The starting design is a 79-residue minibinder that lays its first and fourth helices against a largely helical face of its target, a helix-turn-helix type 11 domain-containing protein from Staphylococcaceae.

Target sequence: MNRSHRLLSIYTRLLKRKELDKLELSTEFKVSERTIIRDIQEIRNYFYDNDEWIEKKEIYYDYVNCKYSIKNGREINF

Starting design: MSKLEREMKSMYRFFSKYFSEKEVELLKKIIMMVLSGNSFKSVKSFIRTLSPDEASLASLFYYALELLIEEFKELEKKQ

Here is the predicted structure of the unmutated complex.
Amino acid sequence: MNRSHRLLSIYTRLLKRKELDKLELSTEFKVSERTIIRDIQEIRNYFYDNDEWIEKKEIYYDYVNCKYSIKNGREINF
Amino acid sequence: MSKLEREMKSMYRFFSKYFSEKEVELLKKIIMMVLSGNSFKSVKSFIRTLSPDEASLASLFYYALELLIEEFKELEKKQ
Repeated sequence: MNRSHRLLSIYTRLLKRKELDKLELSTEFKVSERTIIRDIQEIRNYFYDNDEWIEKKEIYYDYVNCKYSIKNGREINF
Repeated sequence: MSKLEREMKSMYRFFSKYFSEKEVELLKKIIMMVLSGNSFKSVKSFIRTLSPDEASLASLFYYALELLIEEFKELEKKQ
């Protein structure tokens, strides 16, 4: 699967509020885990740079379960 | 221009940086159909005319737009 499909697939899953396992993504898309990390960073940069008309989106990494997900800014520390 | 329209165009501009010219033209077509008020049925009919690779991309982008529209509708309920 080319990069365009990969980025859009990861982005849409995050918007759907799915929890995304880094190794499973690497296996599914046939790329290194480092490539997945870079893809996530590109999407994180987009969220950071975007003028939000709604709540700011942030990508959270759960180090215990090794999963990415998004949170609205209000839910960060409680 | 509405905030929803701005967000849809922002998403288009972000992905345009990573897609080929052919892919960008496809994304442009999809977003123009949505902004012109085309129904889900109309967009789906257009997608069915595409090659399998193009249809996969178009479907995924359209799904992302639907999710953004859903989020906007949820925001309106808070108002």

None of these binders has been made or assayed; all structures and binding effects are predictions. Each candidate mutates the reference, meaning the best design so far, and is compared with it.

## Candidate 1

What does Phe19Leu do in the loop after the binder's first helix?

Result: It is expected to hurt. Phe19 rests against target Ser4 and Leu8, whereas the leucine variant has no reliably modelled placement. Leucine is also hydrophobic, but may be too small to cover this patch.

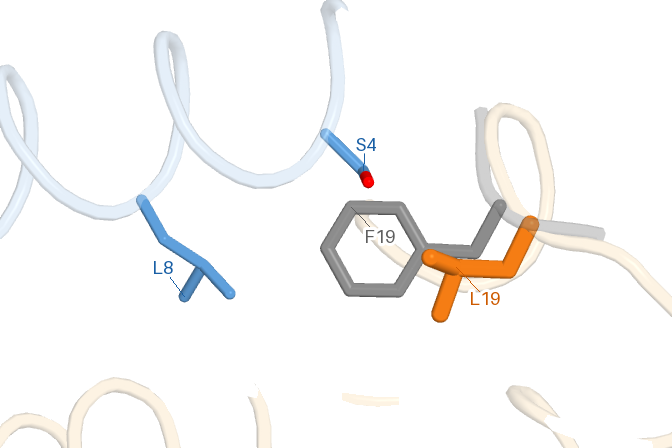
Phe19Leu, with the old side chain in gray, the new one in orange, and target Ser4 and Leu8 in blue. Here and below, any dashes link polar atoms that lie close in one sampled model; the discussion ignores those that don't recur across predictions.

## Candidate 2

How does Tyr18Glu, in helix 1, fare?

Result: This is a predicted loss. Tyr18 lies against target Arg3, Leu7 and Glu42 and hydrogen-bonds to Glu42. The variant's placement is uncertain, but glutamate probably sacrifices the ring's packing and brings two negative charges together.

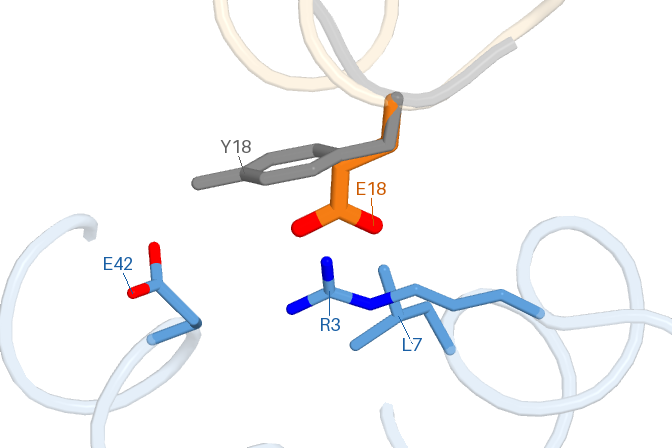
Tyr18Glu overlaid on the reference's pose, with target Arg3, Leu7 and Glu42.

## Candidate 3

What happens with Met11Tyr in helix 1?

Result: Binding is predicted to diminish. Met11 contacts target Tyr11, and its backbone hydrogen-bonds to target Tyr46. No dependable arrangement emerges for the variant; a rigid ring may be too bulky beside these tyrosines.

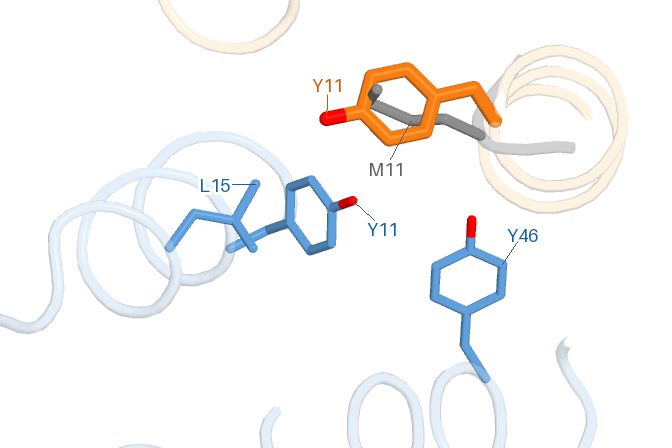
Met11Tyr overlaid on the reference's pose, with target Tyr11, Leu15 and Tyr46.

## Candidate 4

What is the effect of Tyr63Asp in helix 4?

Result: It is expected to help. Tyrosine leans on target Thr12 and Lys16, while aspartate forms a salt bridge with Lys16. A negative charge plausibly suits this polar, positive spot better than a ring. The mutation joins the reference.

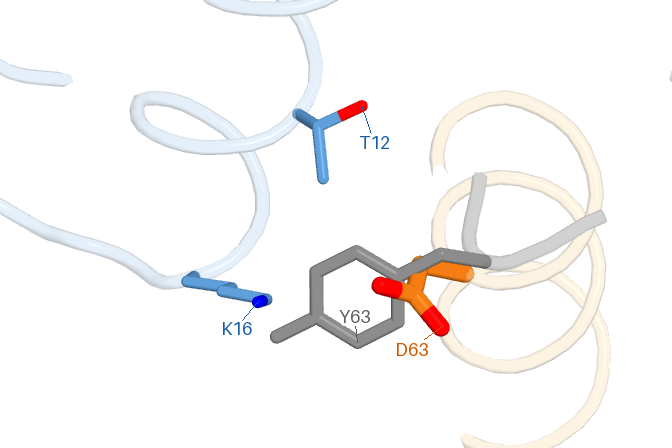
Tyr63Asp beside target Thr12 and Lys16.

## Candidate 5

What does Phe14Lys do in helix 1?

Result: The predicted loss is large. Phe14 nestles against target Glu42, Ile43 and Tyr46, and the lysine variant cannot be placed with confidence. Any attraction to Glu42 apparently fails to replace the ring's broad contact.

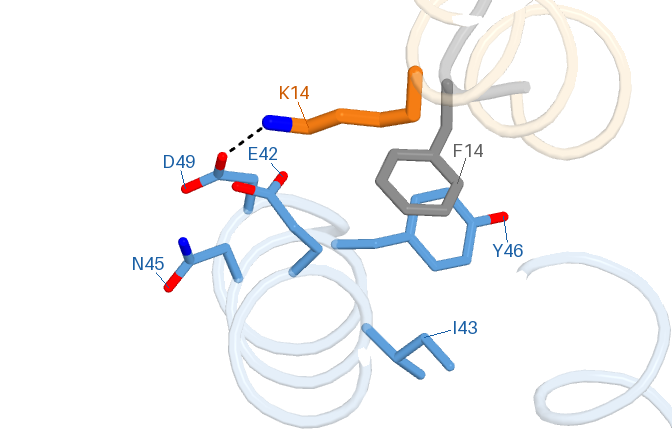
Phe14Lys with target Glu42, Ile43, Asn45, Tyr46 and Asp49.

## Candidate 6

And Phe14Leu, at the same position?

Result: This too is expected to hurt greatly, again with no trustworthy pose. Leucine keeps the hydrophobic character, which suggests that target Glu42, Ile43 and Tyr46 call for phenylalanine's size or flat face as well.

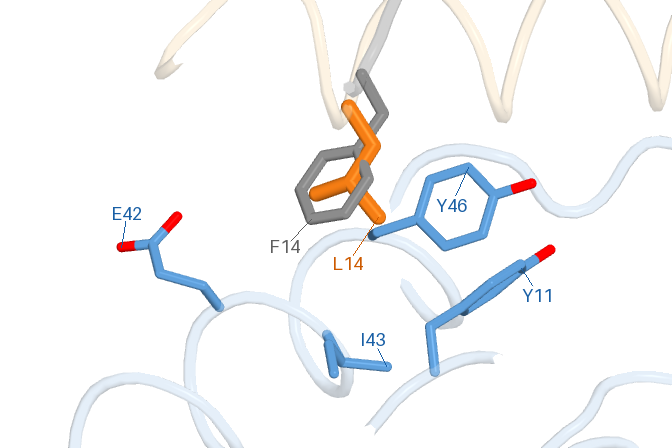
Phe14Leu with target Tyr11, Glu42, Ile43 and Tyr46.

## Candidate 7

How does Ser10Lys, in helix 1, compare?

Result: Predicted binding is essentially unchanged. Serine's hydrogen bond to target Tyr46 gives way to one from lysine to the backbone of target Asp49. Binder Glu23 gains a hydrogen bond to target Asn2, while binder Glu7, Met11 and Phe14 lose contacts. These changes may cancel, and the reference keeps serine.

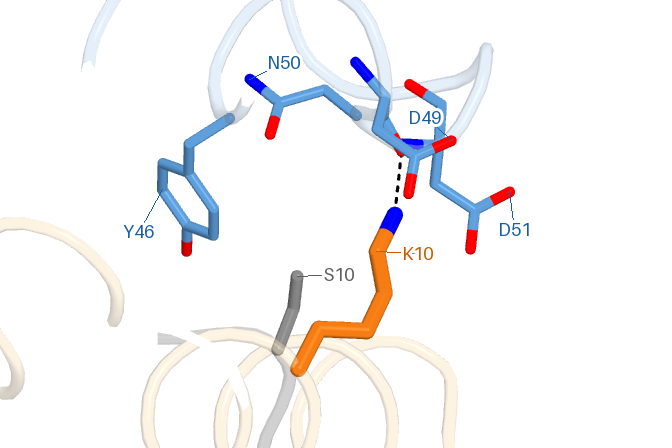
Ser10Lys near target Tyr46, Asp49, Asn50 and Asp51.

## Candidate 8

What comes of combining Glu7Gln in helix 1 with Leu60Asn and Glu71Phe in helix 4?

Result: Together they are predicted to diminish binding. Gln7 retains the hydrogen bond to target Asn50. Asn60 still touches target Leu8 but no longer Ser9. Phe71 meets target Trp53 and Glu55, giving up glutamate's contact with Ile54 and salt bridge to Lys57. The lost bridge or the more polar position 60 could be responsible, but their effects are not separated.

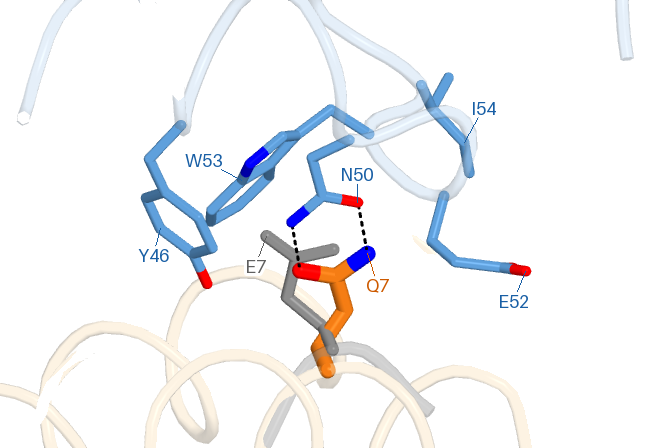
Glu7Gln with target Tyr46, Asn50, Glu52, Trp53 and Ile54.

## Candidate 9

What about Leu60Phe alone, in helix 4?

Result: It brings a predicted loss. Both side chains touch target Leu8 and Ser9, but the backbone hydrogen bond to target Thr12 disappears, as does binder Glu71's contact with target Ile54. The larger ring may nudge helix 4 out of position.

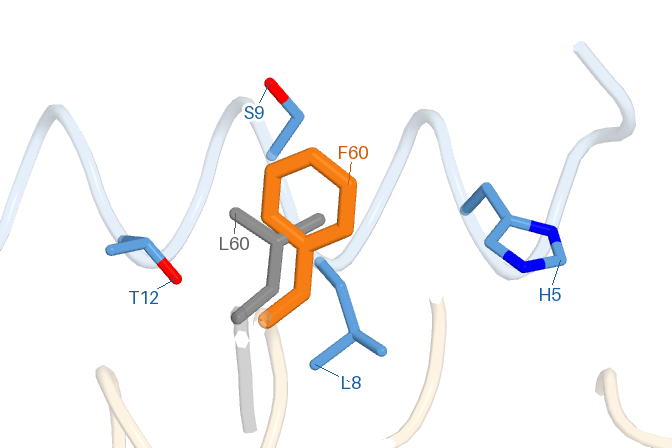
Leu60Phe with target His5, Leu8, Ser9 and Thr12.

## Candidate 10

What happens with Met11Thr in helix 1?

Result: It is predicted to boost binding greatly. Threonine preserves the packing against target Tyr11 and the backbone hydrogen bond to target Tyr46, and adds a hydrogen bond to Tyr11. Binder Phe19, Leu60 and Leu68 pick up contacts with target His5, Thr12 and Leu15, respectively, though Phe14 leaves target Ile43. A compact, hydroxyl-bearing residue may let the surfaces settle closer. This becomes the reference.

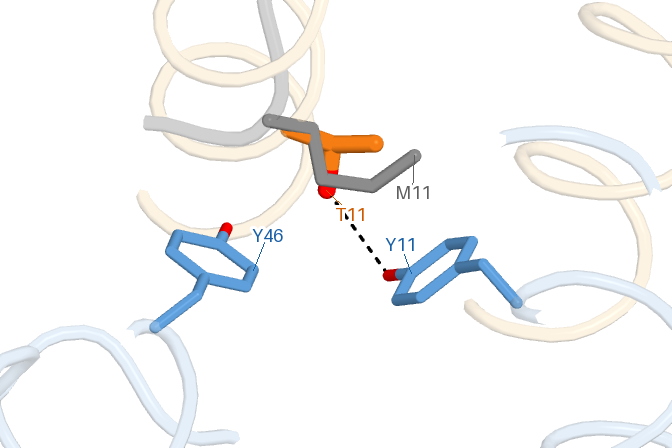
Met11Thr beside target Tyr11 and Tyr46.

## Candidate 11

How do Glu7Met in helix 1 and Leu67Ala and Lys78Leu in helix 4 fare together?

Result: They give a predicted gain, and all are carried forward. Met7 stays against target Trp53 but loses glutamate's links to Ile54 and Lys57. Ala67 touches target Leu15 and Lys16, as leucine does. Leu78 makes no lasting contact but removes a positive charge near target Arg74, possibly easing repulsion. Among other shifts, binder Thr11 gains a hydrogen bond to target Tyr46, and binder Leu68 moves from target Leu15 to Trp53. No single mutation can be credited.

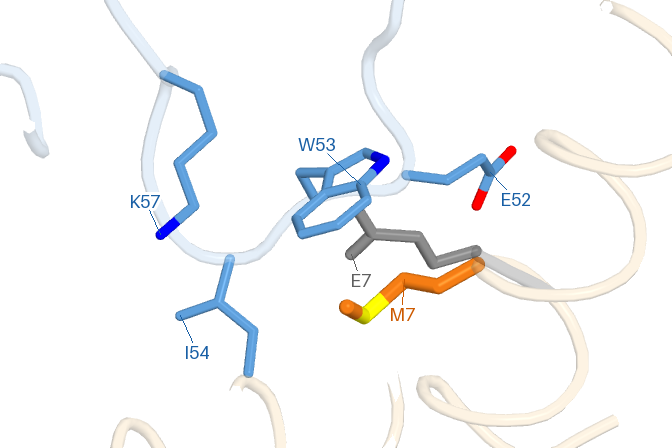
Glu7Met with target Glu52, Trp53, Ile54 and Lys57.

## Candidate 12

What does Asn38Tyr do in a binder loop?

Result: It is expected to be neutral and is not kept. Neither residue touches the target consistently, which probably explains the indifference.

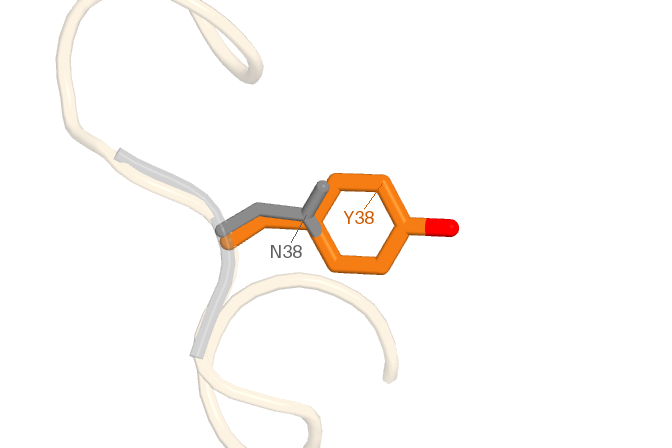
Asn38Tyr, with no target residue near enough to draw.

## Candidate 13

How does Ala64Thr, in helix 4, compare?

Result: Predicted binding stays about level. Threonine keeps alanine's contact with target Tyr11, reaches Leu8 and hydrogen-bonds to Thr12. Binder Thr11, however, loses a hydrogen bond to target Tyr46, perhaps offsetting the additions. Alanine stays.

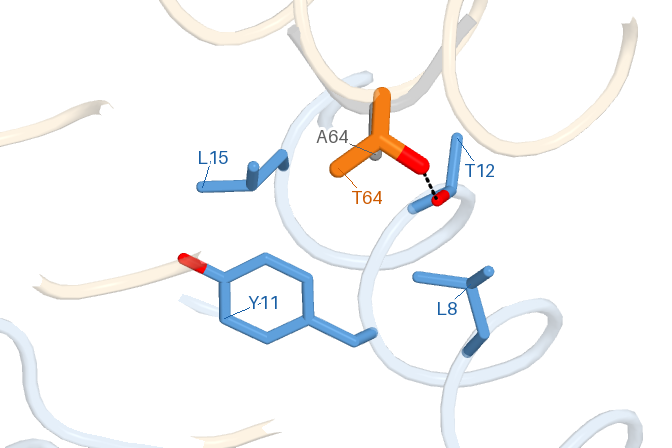
Ala64Thr among target Leu8, Tyr11, Thr12 and Leu15.

## Candidate 14

What is the effect of Tyr18Val in helix 1?

Result: The mutation is expected to hurt. Valine still meets target Leu7 and makes a backbone hydrogen bond to target Arg3, but loses tyrosine's packing against Ser4 and Glu42 and its hydrogen bond to Glu42. Taken with Tyr18Glu, this suggests the site favors a ring carrying a hydrogen-bond donor.

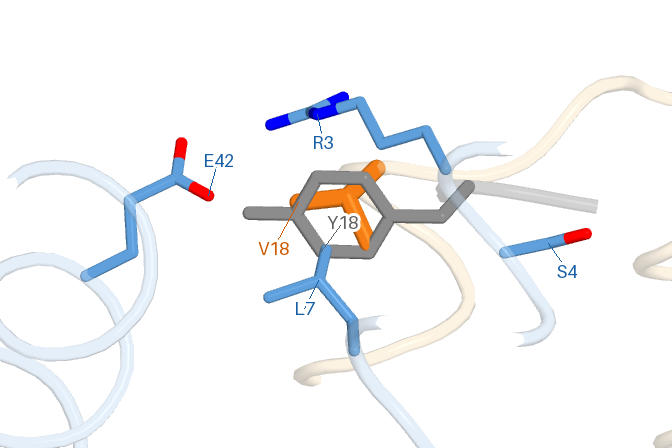
Tyr18Val with target Arg3, Ser4, Leu7 and Glu42.

## Candidate 15

What follows from Phe15Tyr in helix 1?

Result: Binding is predicted to diminish sharply. Phe15 sits against target Leu7, Leu8 and Tyr11, and tyrosine loses Leu7. Contacts rearrange along the helix, with binder Thr11 losing a hydrogen bond to target Tyr46 and binder Phe14 leaving target Glu42. The hydrophobic patch probably accommodates the added hydroxyl poorly.

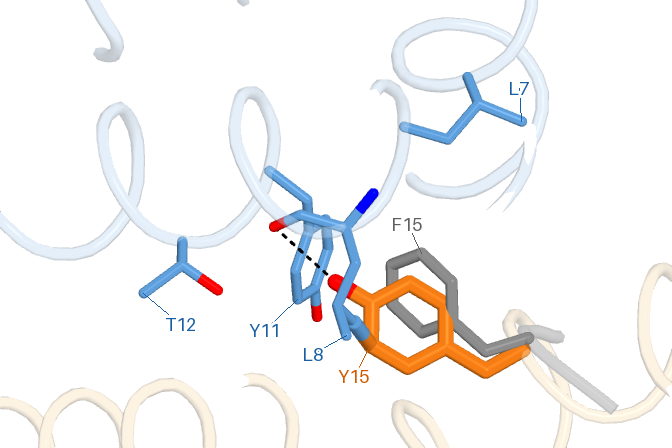
Phe15Tyr with target Leu7, Leu8, Tyr11 and Thr12.

## Candidate 16

What about Arg6Lys in helix 1?

Result: No appreciable change is predicted, and arginine remains. Lysine still lies against target Glu52 but lacks arginine's salt bridge to it, suggesting that this bridge contributes little.

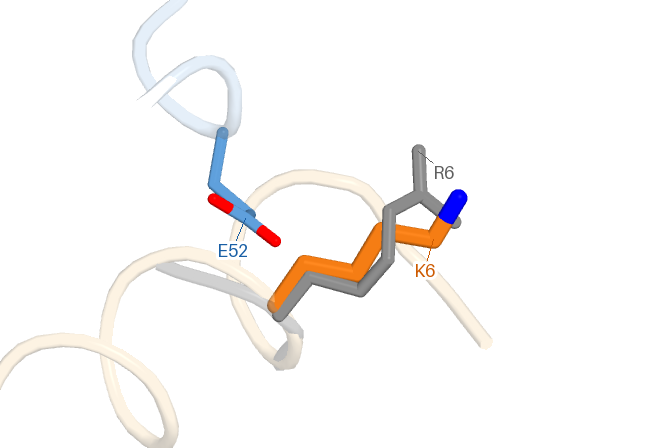
Arg6Lys beside target Glu52.

## Candidate 17

How do Phe15Leu in helix 1, Phe19Tyr in the following loop and Asp63Phe in helix 4 fare together?

Result: They produce a large predicted loss, with no reliable placement. In the reference, Phe15 covers target Leu7, Leu8 and Tyr11, and Phe19 covers target Ser4, His5 and Leu8, while Asp63 now only grazes target Thr12 and Lys16. Disturbing both phenylalanines is a plausible cause, though the mutations cannot be judged individually.

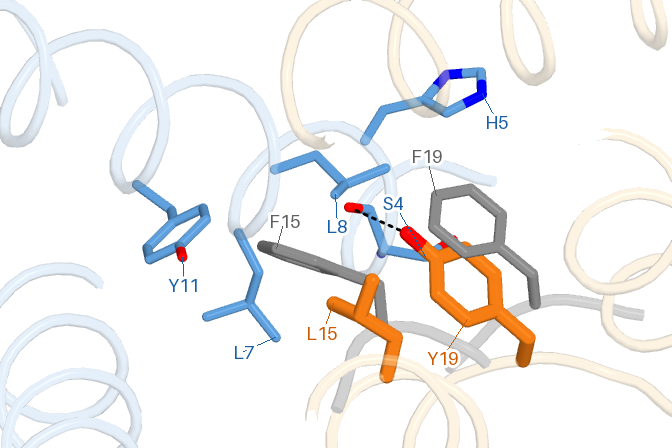
Phe19Tyr and Phe15Leu with target Ser4, His5, Leu7, Leu8 and Tyr11.

## What does this target want from a binder?

The best design is candidate 11, carrying Glu7Met, Met11Thr, Tyr63Asp, Leu67Ala and Lys78Leu, a large predicted gain over the start with a confidently modelled interface.

Final design: MSKLERMMKSTYRFFSKYFSEKEVELLKKIIMMVLSGNSFKSVKSFIRTLSPDEASLASLFYDALEALIEEFKELEKLQ

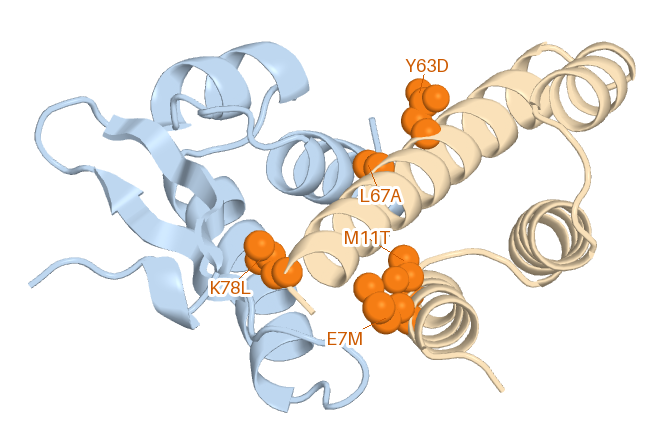
The final complex, with the target pale blue, the binder pale orange and side chains that differ from the start as orange spheres.

The predictions favor an aromatic cluster on and just after binder helix 1: Phe14 against target Glu42 and Tyr46, Phe15 and Phe19 around target Leu8, and Tyr18 hydrogen-bonded to target Glu42. Binder position 11 does best with compact threonine, which hydrogen-bonds to target Tyr11 and Tyr46.

On helix 4, they favor leucine over phenylalanine at 60 and aspartate over tyrosine at 63, although aspartate's salt bridge does not persist. Binder Met7, Leu68, Phe72 and Leu75 offer hydrophobic surface to target Trp53 and Ile54, and binder Glu71 pairs with target Arg17 and Lys57, but none of these positions is varied alone.

The changes to avoid, by these predictions, are replacing the cluster's rings with smaller or charged side chains, adding a hydroxyl at binder position 15, and putting bulky rings at 11 or 60.